Side-chain swaps in an antibody Fv modelled against a fervidolysin-like prodomain

The target was a fervidolysin-like N-terminal prodomain domain-containing protein from the Cyanobacteriota/Melainabacteria group, possibly a single domain of it. Its site comprised a helical face, neighbouring strands and the loops around them. All structures and outcomes described here came from computational prediction and assessment of the interface, not from measurement.

Target sequence: MPDSPQHVPNQILLMIKSATSDQEAAAAIAKCGGVIIKQNSNGRLRSVLIEAKDVESTIEQLKLSNCFDAIQPNYISKIPE

Starting Fv: VH: EVQLQQSGAELVRAGSSVKMSCKASGYTFTDHIMNWVKQRPGQGLEWIGYIFTNNGGAKYNEKFKGKTTLTVDKSSSTAYMQLRSLTSEDSAVYFCARVVKDDDGNIKEYWGQGTTLTVSS VL: DISMTQGTSSLSARLGDRVTISCRASQDIYGILNWYQQKPDGTVSLLIYYADKLESGVPSRFSGSGSGTDYSLTISTLEQEDIATYFCQQALIVPFTFGGGTKLEIK

Backbone model:
Amino acid sequence: MPDSPQHVPNQILLMIKSATSDQEAAAAIAKCGGVIIKQNSNGRLRSVLIEAKDVESTIEQLKLSNCFDAIQPNYISKIPE
Amino acid sequence: EVQLQQSGAELVRAGSSVKMSCKASGYTFTDHIMNWVKQRPGQGLEWIGYIFTNNGGAKYNEKFKGKTTLTVDKSSSTAYMQLRSLTSEDSAVYFCARVVKDDDGNIKEYWGQGTTLTVSS
Amino acid sequence: DISMTQGTSSLSARLGDRVTISCRASQDIYGILNWYQQKPDGTVSLLIYYADKLESGVPSRFSGSGSGTDYSLTISTLEQEDIATYFCQQALIVPFTFGGGTKLEIK
Repeated sequence: MPDSPQHVPNQILLMIKSATSDQEAAAAIAKCGGVIIKQNSNGRLRSVLIEAKDVESTIEQLKLSNCFDAIQPNYISKIPE
Repeated sequence: EVQLQQSGAELVRAGSSVKMSCKASGYTFTDHIMNWVKQRPGQGLEWIGYIFTNNGGAKYNEKFKGKTTLTVDKSSSTAYMQLRSLTSEDSAVYFCARVVKDDDGNIKEYWGQGTTLTVSS
Repeated sequence: DISMTQGTSSLSARLGDRVTISCRASQDIYGILNWYQQKPDGTVSLLIYYADKLESGVPSRFSGSGSGTDYSLTISTLEQEDIATYFCQQALIVPFTFGGGTKLEIK
């Protein structure tokens, strides 16, 4: 059984707060050096997948922005932590 | 001073492969993302992909995903791009570019001088 | 993919003119937009990031503006060294995409 964490390197999943505008979310991601690689199809930034050079430090910066309901590495397996 | 020095011009036959280089100096190679950009003669710029210089993970524009392989050699501070199954459509200037972002969000971007590739039939 | 359209591929202006180059994105890019200059010798450099922020060392006669899908690069007083091709690029989501470029010439 593989040890944790098993995730795609450099990738972070984000769930944007309903009260956070798309502009605010995009700015928060850009400020920490994140690059959006996938977003929901309806043109709103509600759930996005980003890449960043350092997952742990980027997660900490994103938490400080207060724009996101969920911030987590993009896990390869579905085994819960 | 930060510099990106790219390898020299290449003239190659269609169907072959080529590997070009981008050597970085003046900053820590492993802390940054290296982008690659294509420019066909008389045409605009097209993003090929980027590579994380710390772990070699690469993201490709889907248009180039079967054509291009990006790699890094940390010991020589050099990024590489290999193109395979060359056709006349691959004749272009290829640039490497590096974005450096400070804690305040200020961006400094460095570009190599470009490598000209000519594919002959 | 987000397409970027520069409606003018070539533009002629006189020294000292105010020049504006426009760029349109196929969807909202939230100001995550770069402008690049390519000199006639092929050298490419960043001018503007985040739609309106100048990279260090870029002359103050350059400015950027816009939001949503519509963006502009302005040169307040055209100088000889500004002969170049100018590209916009969205940096919001991969694949990063460039406009087709606007070649600026002095008449």

Numbering ran sequentially along each chain. Antibody residues are marked VH or VL, and unmarked residues belong to the target. Each design was made from the running best, initially the starting Fv.

Design 1 combined VH p.Phe52Leu, VH p.Asn54Arg and VL p.Tyr50Ser. VH Phe52 had rested against Asn10, Glu51, Ala52 and Lys53, VH Asn54 had grazed Lys53, and VL Tyr50 had lain on Ala30, hydrogen-bonding to its backbone. The variant was predicted to bind far less tightly. No reliable pose emerged, possibly because both aromatic rings were gone.

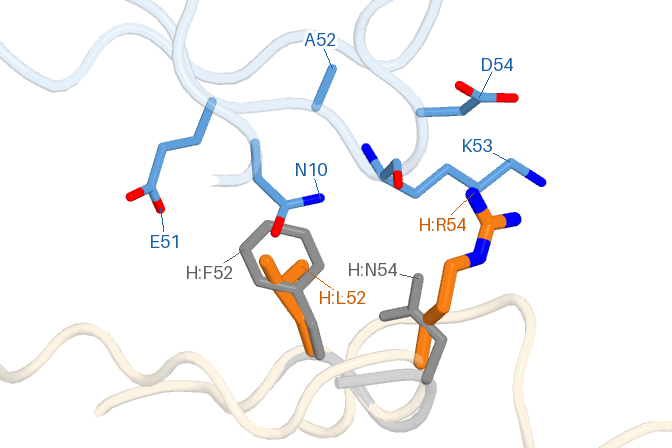
VH p.Phe52Leu and p.Asn54Arg on the earlier pose near Asn10, Glu51 and Lys53, with old side chains gray, new ones orange and target residues blue. These views use one predicted model apiece and draw its polar contacts as dashes; the discussion ignores those that don't recur across predictions.

Design 2 carried VL p.Ile32Lys, p.Tyr50Leu and p.Leu92Ser. VL Ile32 had brushed Ala26 and Ala30, VL Tyr50 had held Ala30, and VL Leu92 had met Ile36 through packing and a backbone hydrogen bond. These swaps badly hurt predicted binding. The Fv could not be placed with confidence; polar side chains may have suited this nonpolar patch poorly.

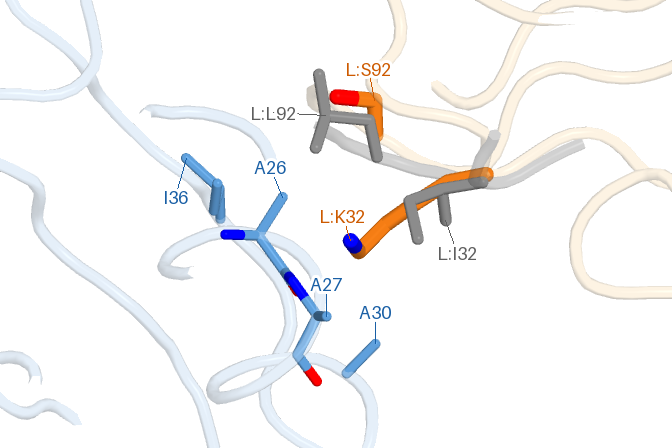
VL p.Leu92Ser and p.Ile32Lys on the earlier pose near Ala26, Ala30 and Ile36.

Design 3 made the single swap VL p.Val94Ala. The valine had leaned on Ile37 and paired its backbone with that of Ile36. The Fv ended up binding far worse in the prediction, with no dependable pose. Since alanine can make the same backbone bond, the branched side chain probably mattered, perhaps by seating the CDR-L3 loop against the strand.

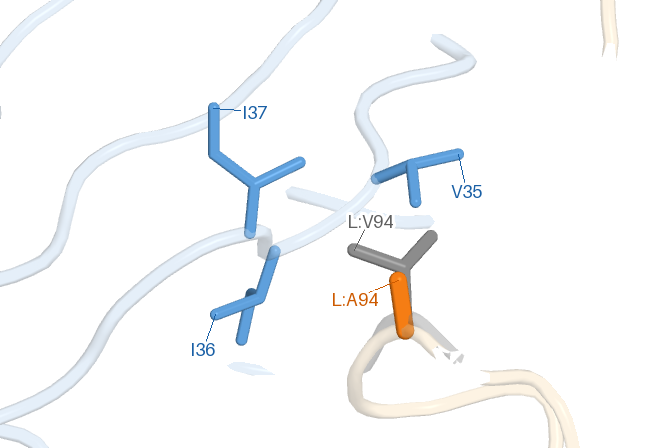
VL p.Val94Ala on the earlier pose beside Val35, Ile36 and Ile37.

Design 4 joined VH p.Lys101His to VL p.Glu55Gln and p.Leu92Asp. VH Lys101 had lain along Lys31 and hydrogen-bonded to the Ala30 and Lys31 backbone, VL Glu55 had lacked a steady contact, and VL Leu92 had touched Ile36. Much weaker binding was predicted, and the placement was uncertain. Histidine's shorter reach or a charge beside Ile36 could have been responsible.

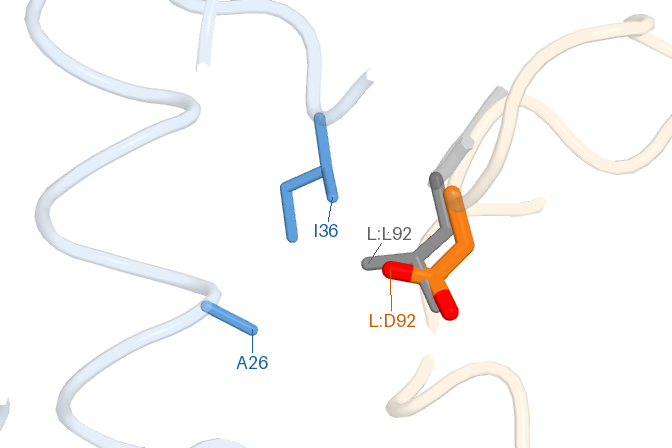
VL p.Leu92Asp on the earlier pose near Ala26 and Ile36.

Design 5 introduced VH p.Ile33Arg, VH p.Gly57Asn and VL p.Lys53Thr, all at positions without steady target contacts. Together they greatly helped predicted binding, and all were carried forward in the new running best. VH Arg33 hydrogen-bonded to the Gly33 backbone, and VH Asn57 touched Pro9 and hydrogen-bonded to Asn10, while VL Thr53 stayed clear. The added polar bonds plausibly outweighed the loss of the VH Lys101 bond to Ala30 and of VL Ile93 packing on Ile37, although no swap was isolated.

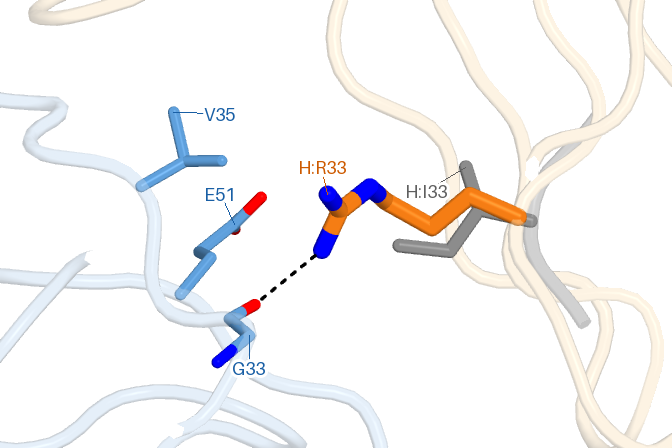
VH p.Ile33Arg near Gly33, Val35 and Glu51.

Design 6 tested VL p.Tyr30Thr. The tyrosine had hydrogen-bonded to Asp22 and covered Asp22, Gln23, Ala26 and Leu45. The modelled Fv ended up binding worse. Threonine kept only the packing on Asp22 and Gln23, suggesting that it was too short to span this end of the helix.

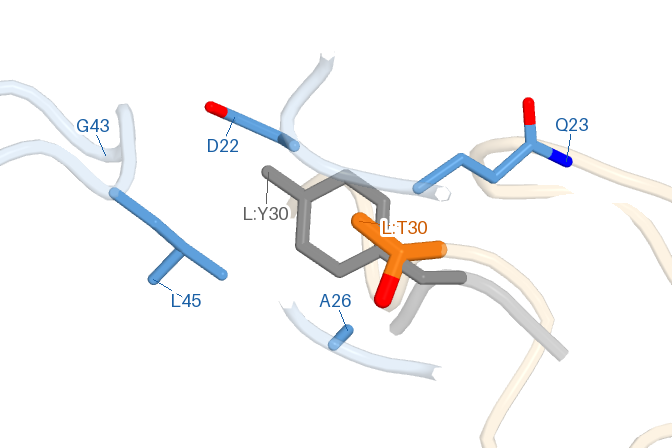
VL p.Tyr30Thr near Asp22, Gln23, Ala26 and Leu45.

Design 7 brought together VH p.Arg33Glu, VL p.Tyr30Trp and VL p.Phe96Asp, replacing the partners of Gly33, Asp22 and Val35, respectively. The variant was expected to bind far less tightly and found no trustworthy pose. Glutamate cannot donate a hydrogen bond as arginine does, and aspartate is a poor neighbour for valine, so either may have contributed.

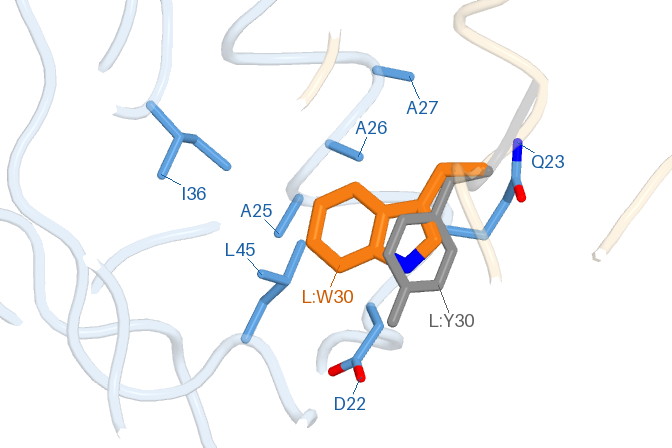
VL p.Tyr30Trp on the earlier pose near Asp22, Gln23 and Ala26.

Design 8 comprised VH p.Asp31Gly, p.Arg33Leu and p.Lys101Tyr. The VH Asp31 backbone had hydrogen-bonded to Lys53, and VH Arg33 and VH Lys101 to the backbones of Gly33 and Lys31. The set was very damaging to predicted binding. VH Gly31 kept its bond, but VH Leu33 only skimmed Val35 and VH Tyr101 only skimmed Ala30. The pose shifted, costing VH Lys59 its contact with Ile37, and VL Tyr50 and VL Leu92 their bonds to the target backbone. The long basic side chains may have anchored the orientation.

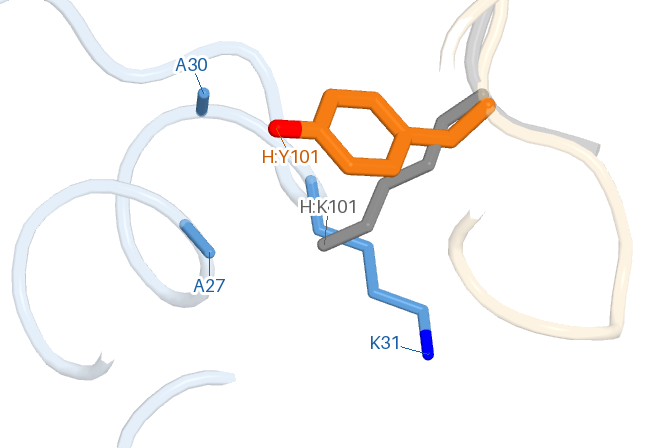
VH p.Lys101Tyr near Ala27, Ala30 and Lys31, with the old binder laid onto the new pose.

Design 9 made the swap VH p.Asn55Tyr, where the asparagine had hydrogen-bonded to Asn10. Computed binding came out worse. The ring settled against Pro9 and Asn10, and VH Asn57 gained a bond to the Pro9 backbone, but these apparently did not make up for the original hydrogen bond.

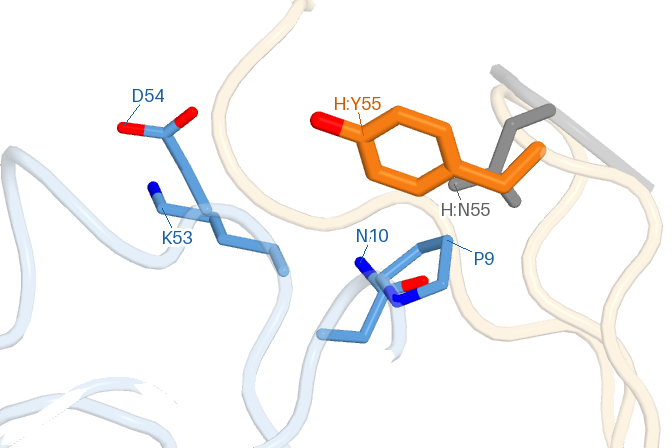
VH p.Asn55Tyr near Pro9, Asn10 and Lys53.

Design 10 combined VH p.Asp31Trp, VH p.Arg33Asn and VL p.Val94Met, whose predecessors had engaged Lys53, Gly33, and Ile36 with Ile37, respectively. Far looser binding was predicted, without a settled pose. Asparagine may have fallen short of Gly33, and methionine, like alanine, lacked valine's branched shape.

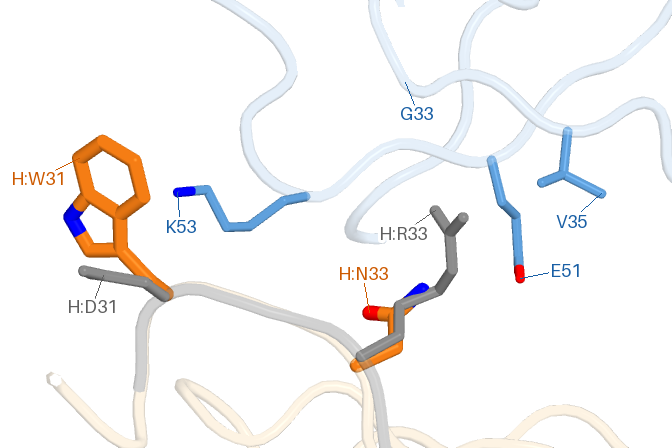
VH p.Arg33Asn and p.Asp31Trp on the earlier pose near Gly33, Glu51 and Lys53.

Design 11 carried VH p.Arg33Gln, VL p.Ile32Thr and VL p.Phe96Ala. The old residues had, in that order, bonded to Gly33, brushed Ala26 and Ala30, and rested on Val35. The swaps sharply reduced predicted binding and left the pose unresolved. Losing arginine's reach or the ring over Val35 were both plausible causes.

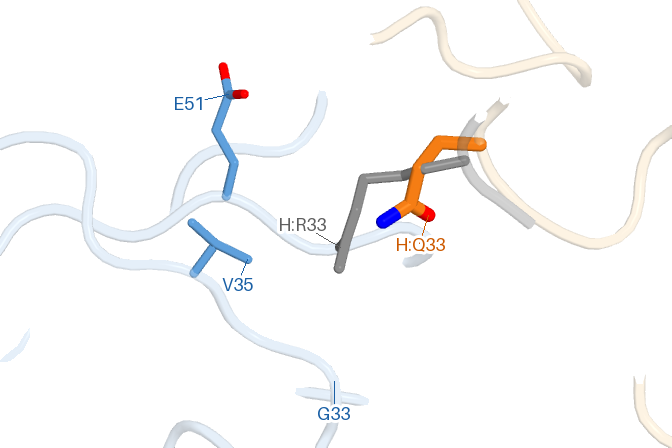
VH p.Arg33Gln on the earlier pose near Gly33, Val35 and Glu51.

Design 12 introduced VH p.Phe52Trp, VH p.Asn57Ser and VL p.Ile93Thr. VH Phe52 had covered Asn10 and Glu51 to Lys53, VH Asn57 had engaged Pro9 and Asn10, and VL Ile93 had lain against Ile36 and Gln39. The Fv ended up with worse predicted binding. Tryptophan kept the packing and added a bond to Glu51, while VL Thr93 and VH Asn54 bonded to the backbones of Ile36 and Lys53. However, serine hardly reached Asn10 and threonine left Gln39, losses that may have outweighed the gains.

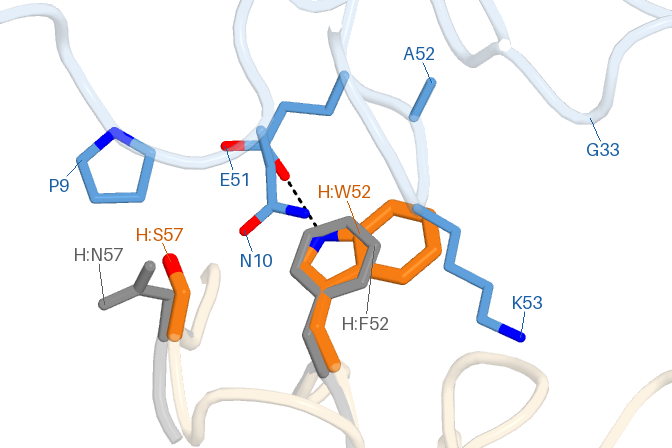
VH p.Phe52Trp and p.Asn57Ser near Pro9, Asn10, Glu51 and Lys53.

Design 13 grouped VH p.Asn54Leu, VH p.Asn57Ser and VL p.Phe96Glu. VH Asn54 had grazed Lys53, VH Asn57 had met Pro9 and Asn10, and VL Phe96 had covered Val35. The variant was computed to bind far less tightly, with no credible pose. A charge against Val35 may have compounded a weakened hold on Asn10.

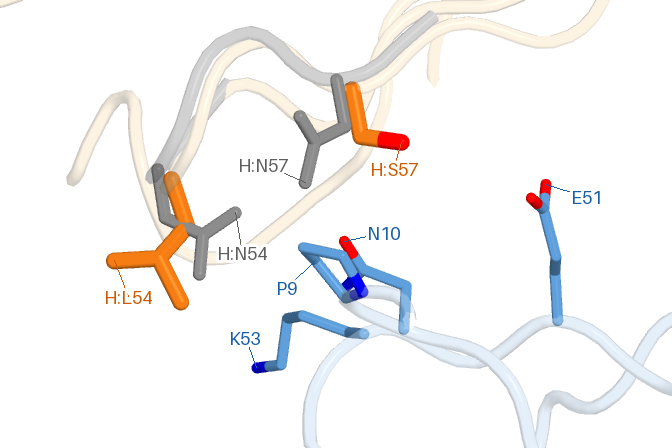
VH p.Asn57Ser and p.Asn54Leu on the earlier pose near Pro9, Asn10 and Lys53.

Design 14 tested VL p.Leu92Tyr, where leucine had packed and paired backbones with Ile36. The swap helped predicted binding and was kept in the new running best. Tyrosine spanned Ala26, Ile36 and Gln39 and hydrogen-bonded to Gln39, although VL Tyr30 lost touch with Leu45. A large ring with a polar tip seemed to suit the space between helix and strand, which serine and aspartate could not have filled.

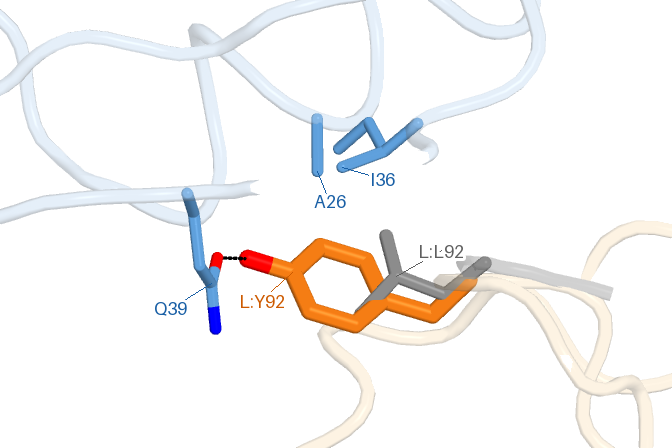
VL p.Leu92Tyr among Ala26, Ile36 and Gln39.

Design 15 combined VH p.Tyr50Val, VH p.Lys59Arg and VL p.Tyr30Leu. VH Tyr50 had touched Val35 and hydrogen-bonded to Glu51, VH Lys59 had touched Ile37 and formed a salt bridge with Glu51, and VL Tyr30 had bonded to Asp22 and Gln23. Modelled binding ended up far worse, and the pose was indeterminate. Removing the hydroxyls that met Glu51 and Asp22 offered a likely explanation.

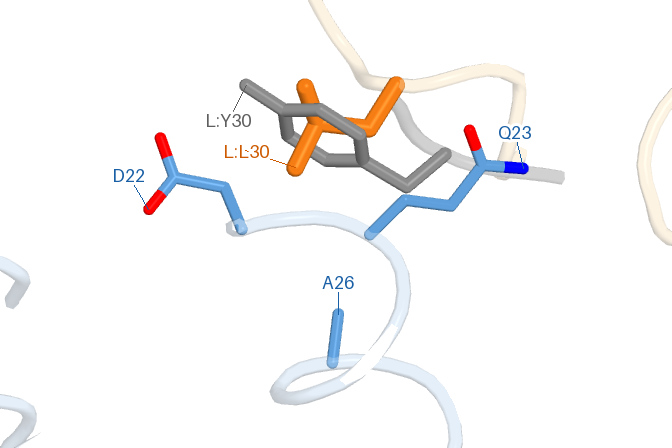
VL p.Tyr30Leu near Asp22, Gln23 and Ala26.

Design 16 carried VH p.Arg33Asn, VH p.Asn55Gln and VL p.Tyr30Phe, replacing residues hydrogen-bonded to Gly33, Asn10 and Asp22, respectively. The variant was predicted to bind much more weakly and could not be positioned reliably. Phenylalanine had no hydroxyl to offer Asp22, but either VH swap could also have been responsible.

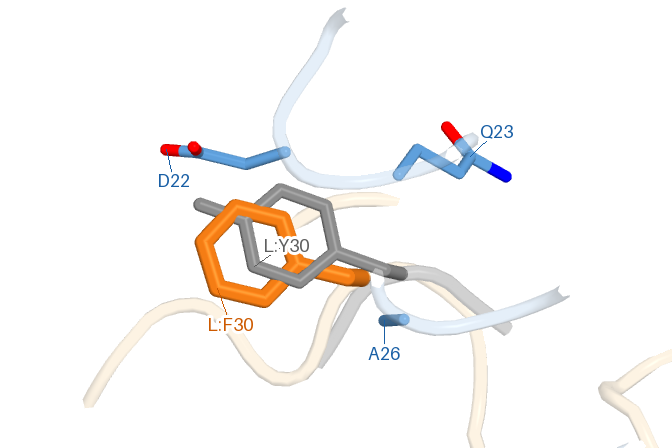
VL p.Tyr30Phe near Asp22, Gln23 and Ala26.

Design 17 introduced VH p.Val100Gly, VL p.Tyr30Arg and VL p.Asp52Ser. Only VL Tyr30 had made steady contacts, with Asp22, Gln23 and Ala26. The set improved predicted binding, and all its swaps entered the new running best. Arginine kept that packing and formed a salt bridge with Asp22, while VH Gly100 and VL Ser52 stayed out of contact. VL Tyr50 gained packing on Lys31 and a bond to its backbone, and VL Ile93 reached Lys38. Charge pairing was an attractive explanation, though the other swaps may have helped indirectly.

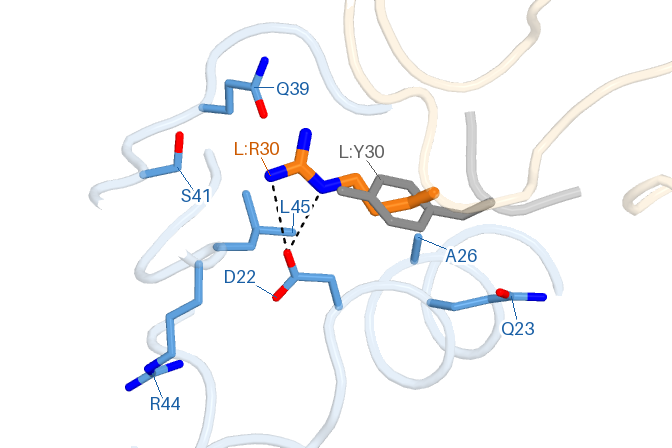
VL p.Tyr30Arg near Asp22, Gln23 and Ala26.

Design 18 combined VH p.His32Tyr, VL p.Arg30Tyr and VL p.Val94Ala. VH His32 had lacked a steady contact, VL Arg30 had paired with Asp22, and VL Val94 had held Ile36 and Ile37. The Fv ended up with far worse predicted binding and no convincing pose. The alanine swap, already damaging alone in design 3, was the likeliest cause.

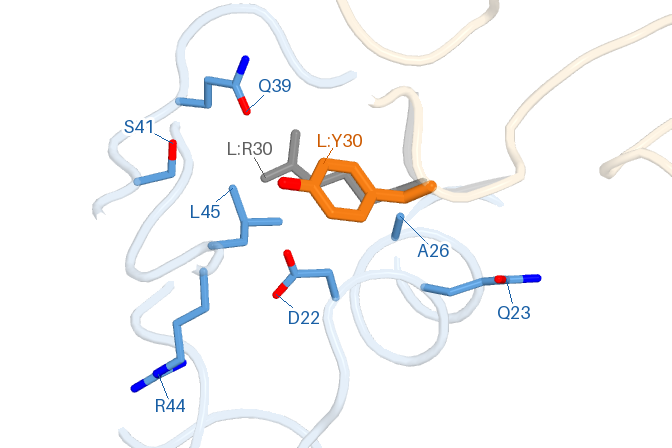
VL p.Arg30Tyr on the earlier pose near Asp22, Gln23 and Ala26.

Design 17 was therefore the best overall, with a confidently modelled interface and far better predicted binding than the starting Fv. It carried VH p.Ile33Arg, p.Gly57Asn and p.Val100Gly, and VL p.Tyr30Arg, p.Asp52Ser, p.Lys53Thr and p.Leu92Tyr.

Final Fv: VH: EVQLQQSGAELVRAGSSVKMSCKASGYTFTDHRMNWVKQRPGQGLEWIGYIFTNNGNAKYNEKFKGKTTLTVDKSSSTAYMQLRSLTSEDSAVYFCARVGKDDDGNIKEYWGQGTTLTVSS VL: DISMTQGTSSLSARLGDRVTISCRASQDIRGILNWYQQKPDGTVSLLIYYASTLESGVPSRFSGSGSGTDYSLTISTLEQEDIATYFCQQAYIVPFTFGGGTKLEIK

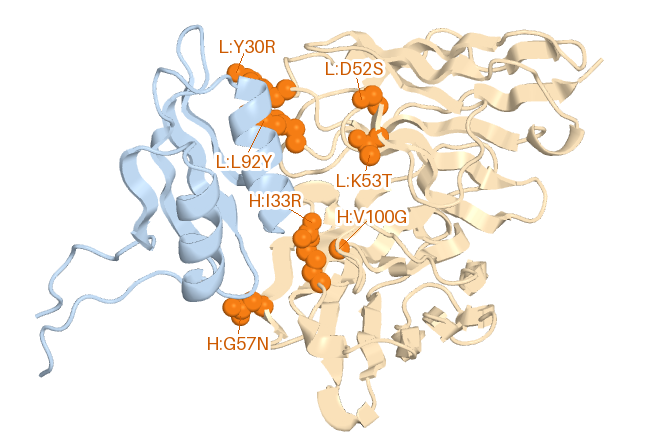
The whole final complex, with the target pale blue, the Fv pale orange and side chains differing from the start as orange spheres.

Overall, the predictions favored nonpolar cover for the strand from Val35 to Ile37, surrounded by polar anchors. Single swaps gave the clearest evidence, supporting branched valine at VL 94 against Ile37, tyrosine at VL 92 reaching Gln39, asparagine at VH 55 bonding to Asn10, and a long side chain at VL 30, where the best design paired arginine with Asp22. Grouped swaps pointed less certainly to VH Arg33 and VH Lys101 for the target backbone, VH Asn57 for Asn10, VH Tyr50 and VH Lys59 for Glu51, and rings at VH 52, VL 50 and VL 96. The predictions disfavored shortening these side chains, placing charges against Val35 or Ile36, and trading a hydrogen bond to Asn10 for bulk.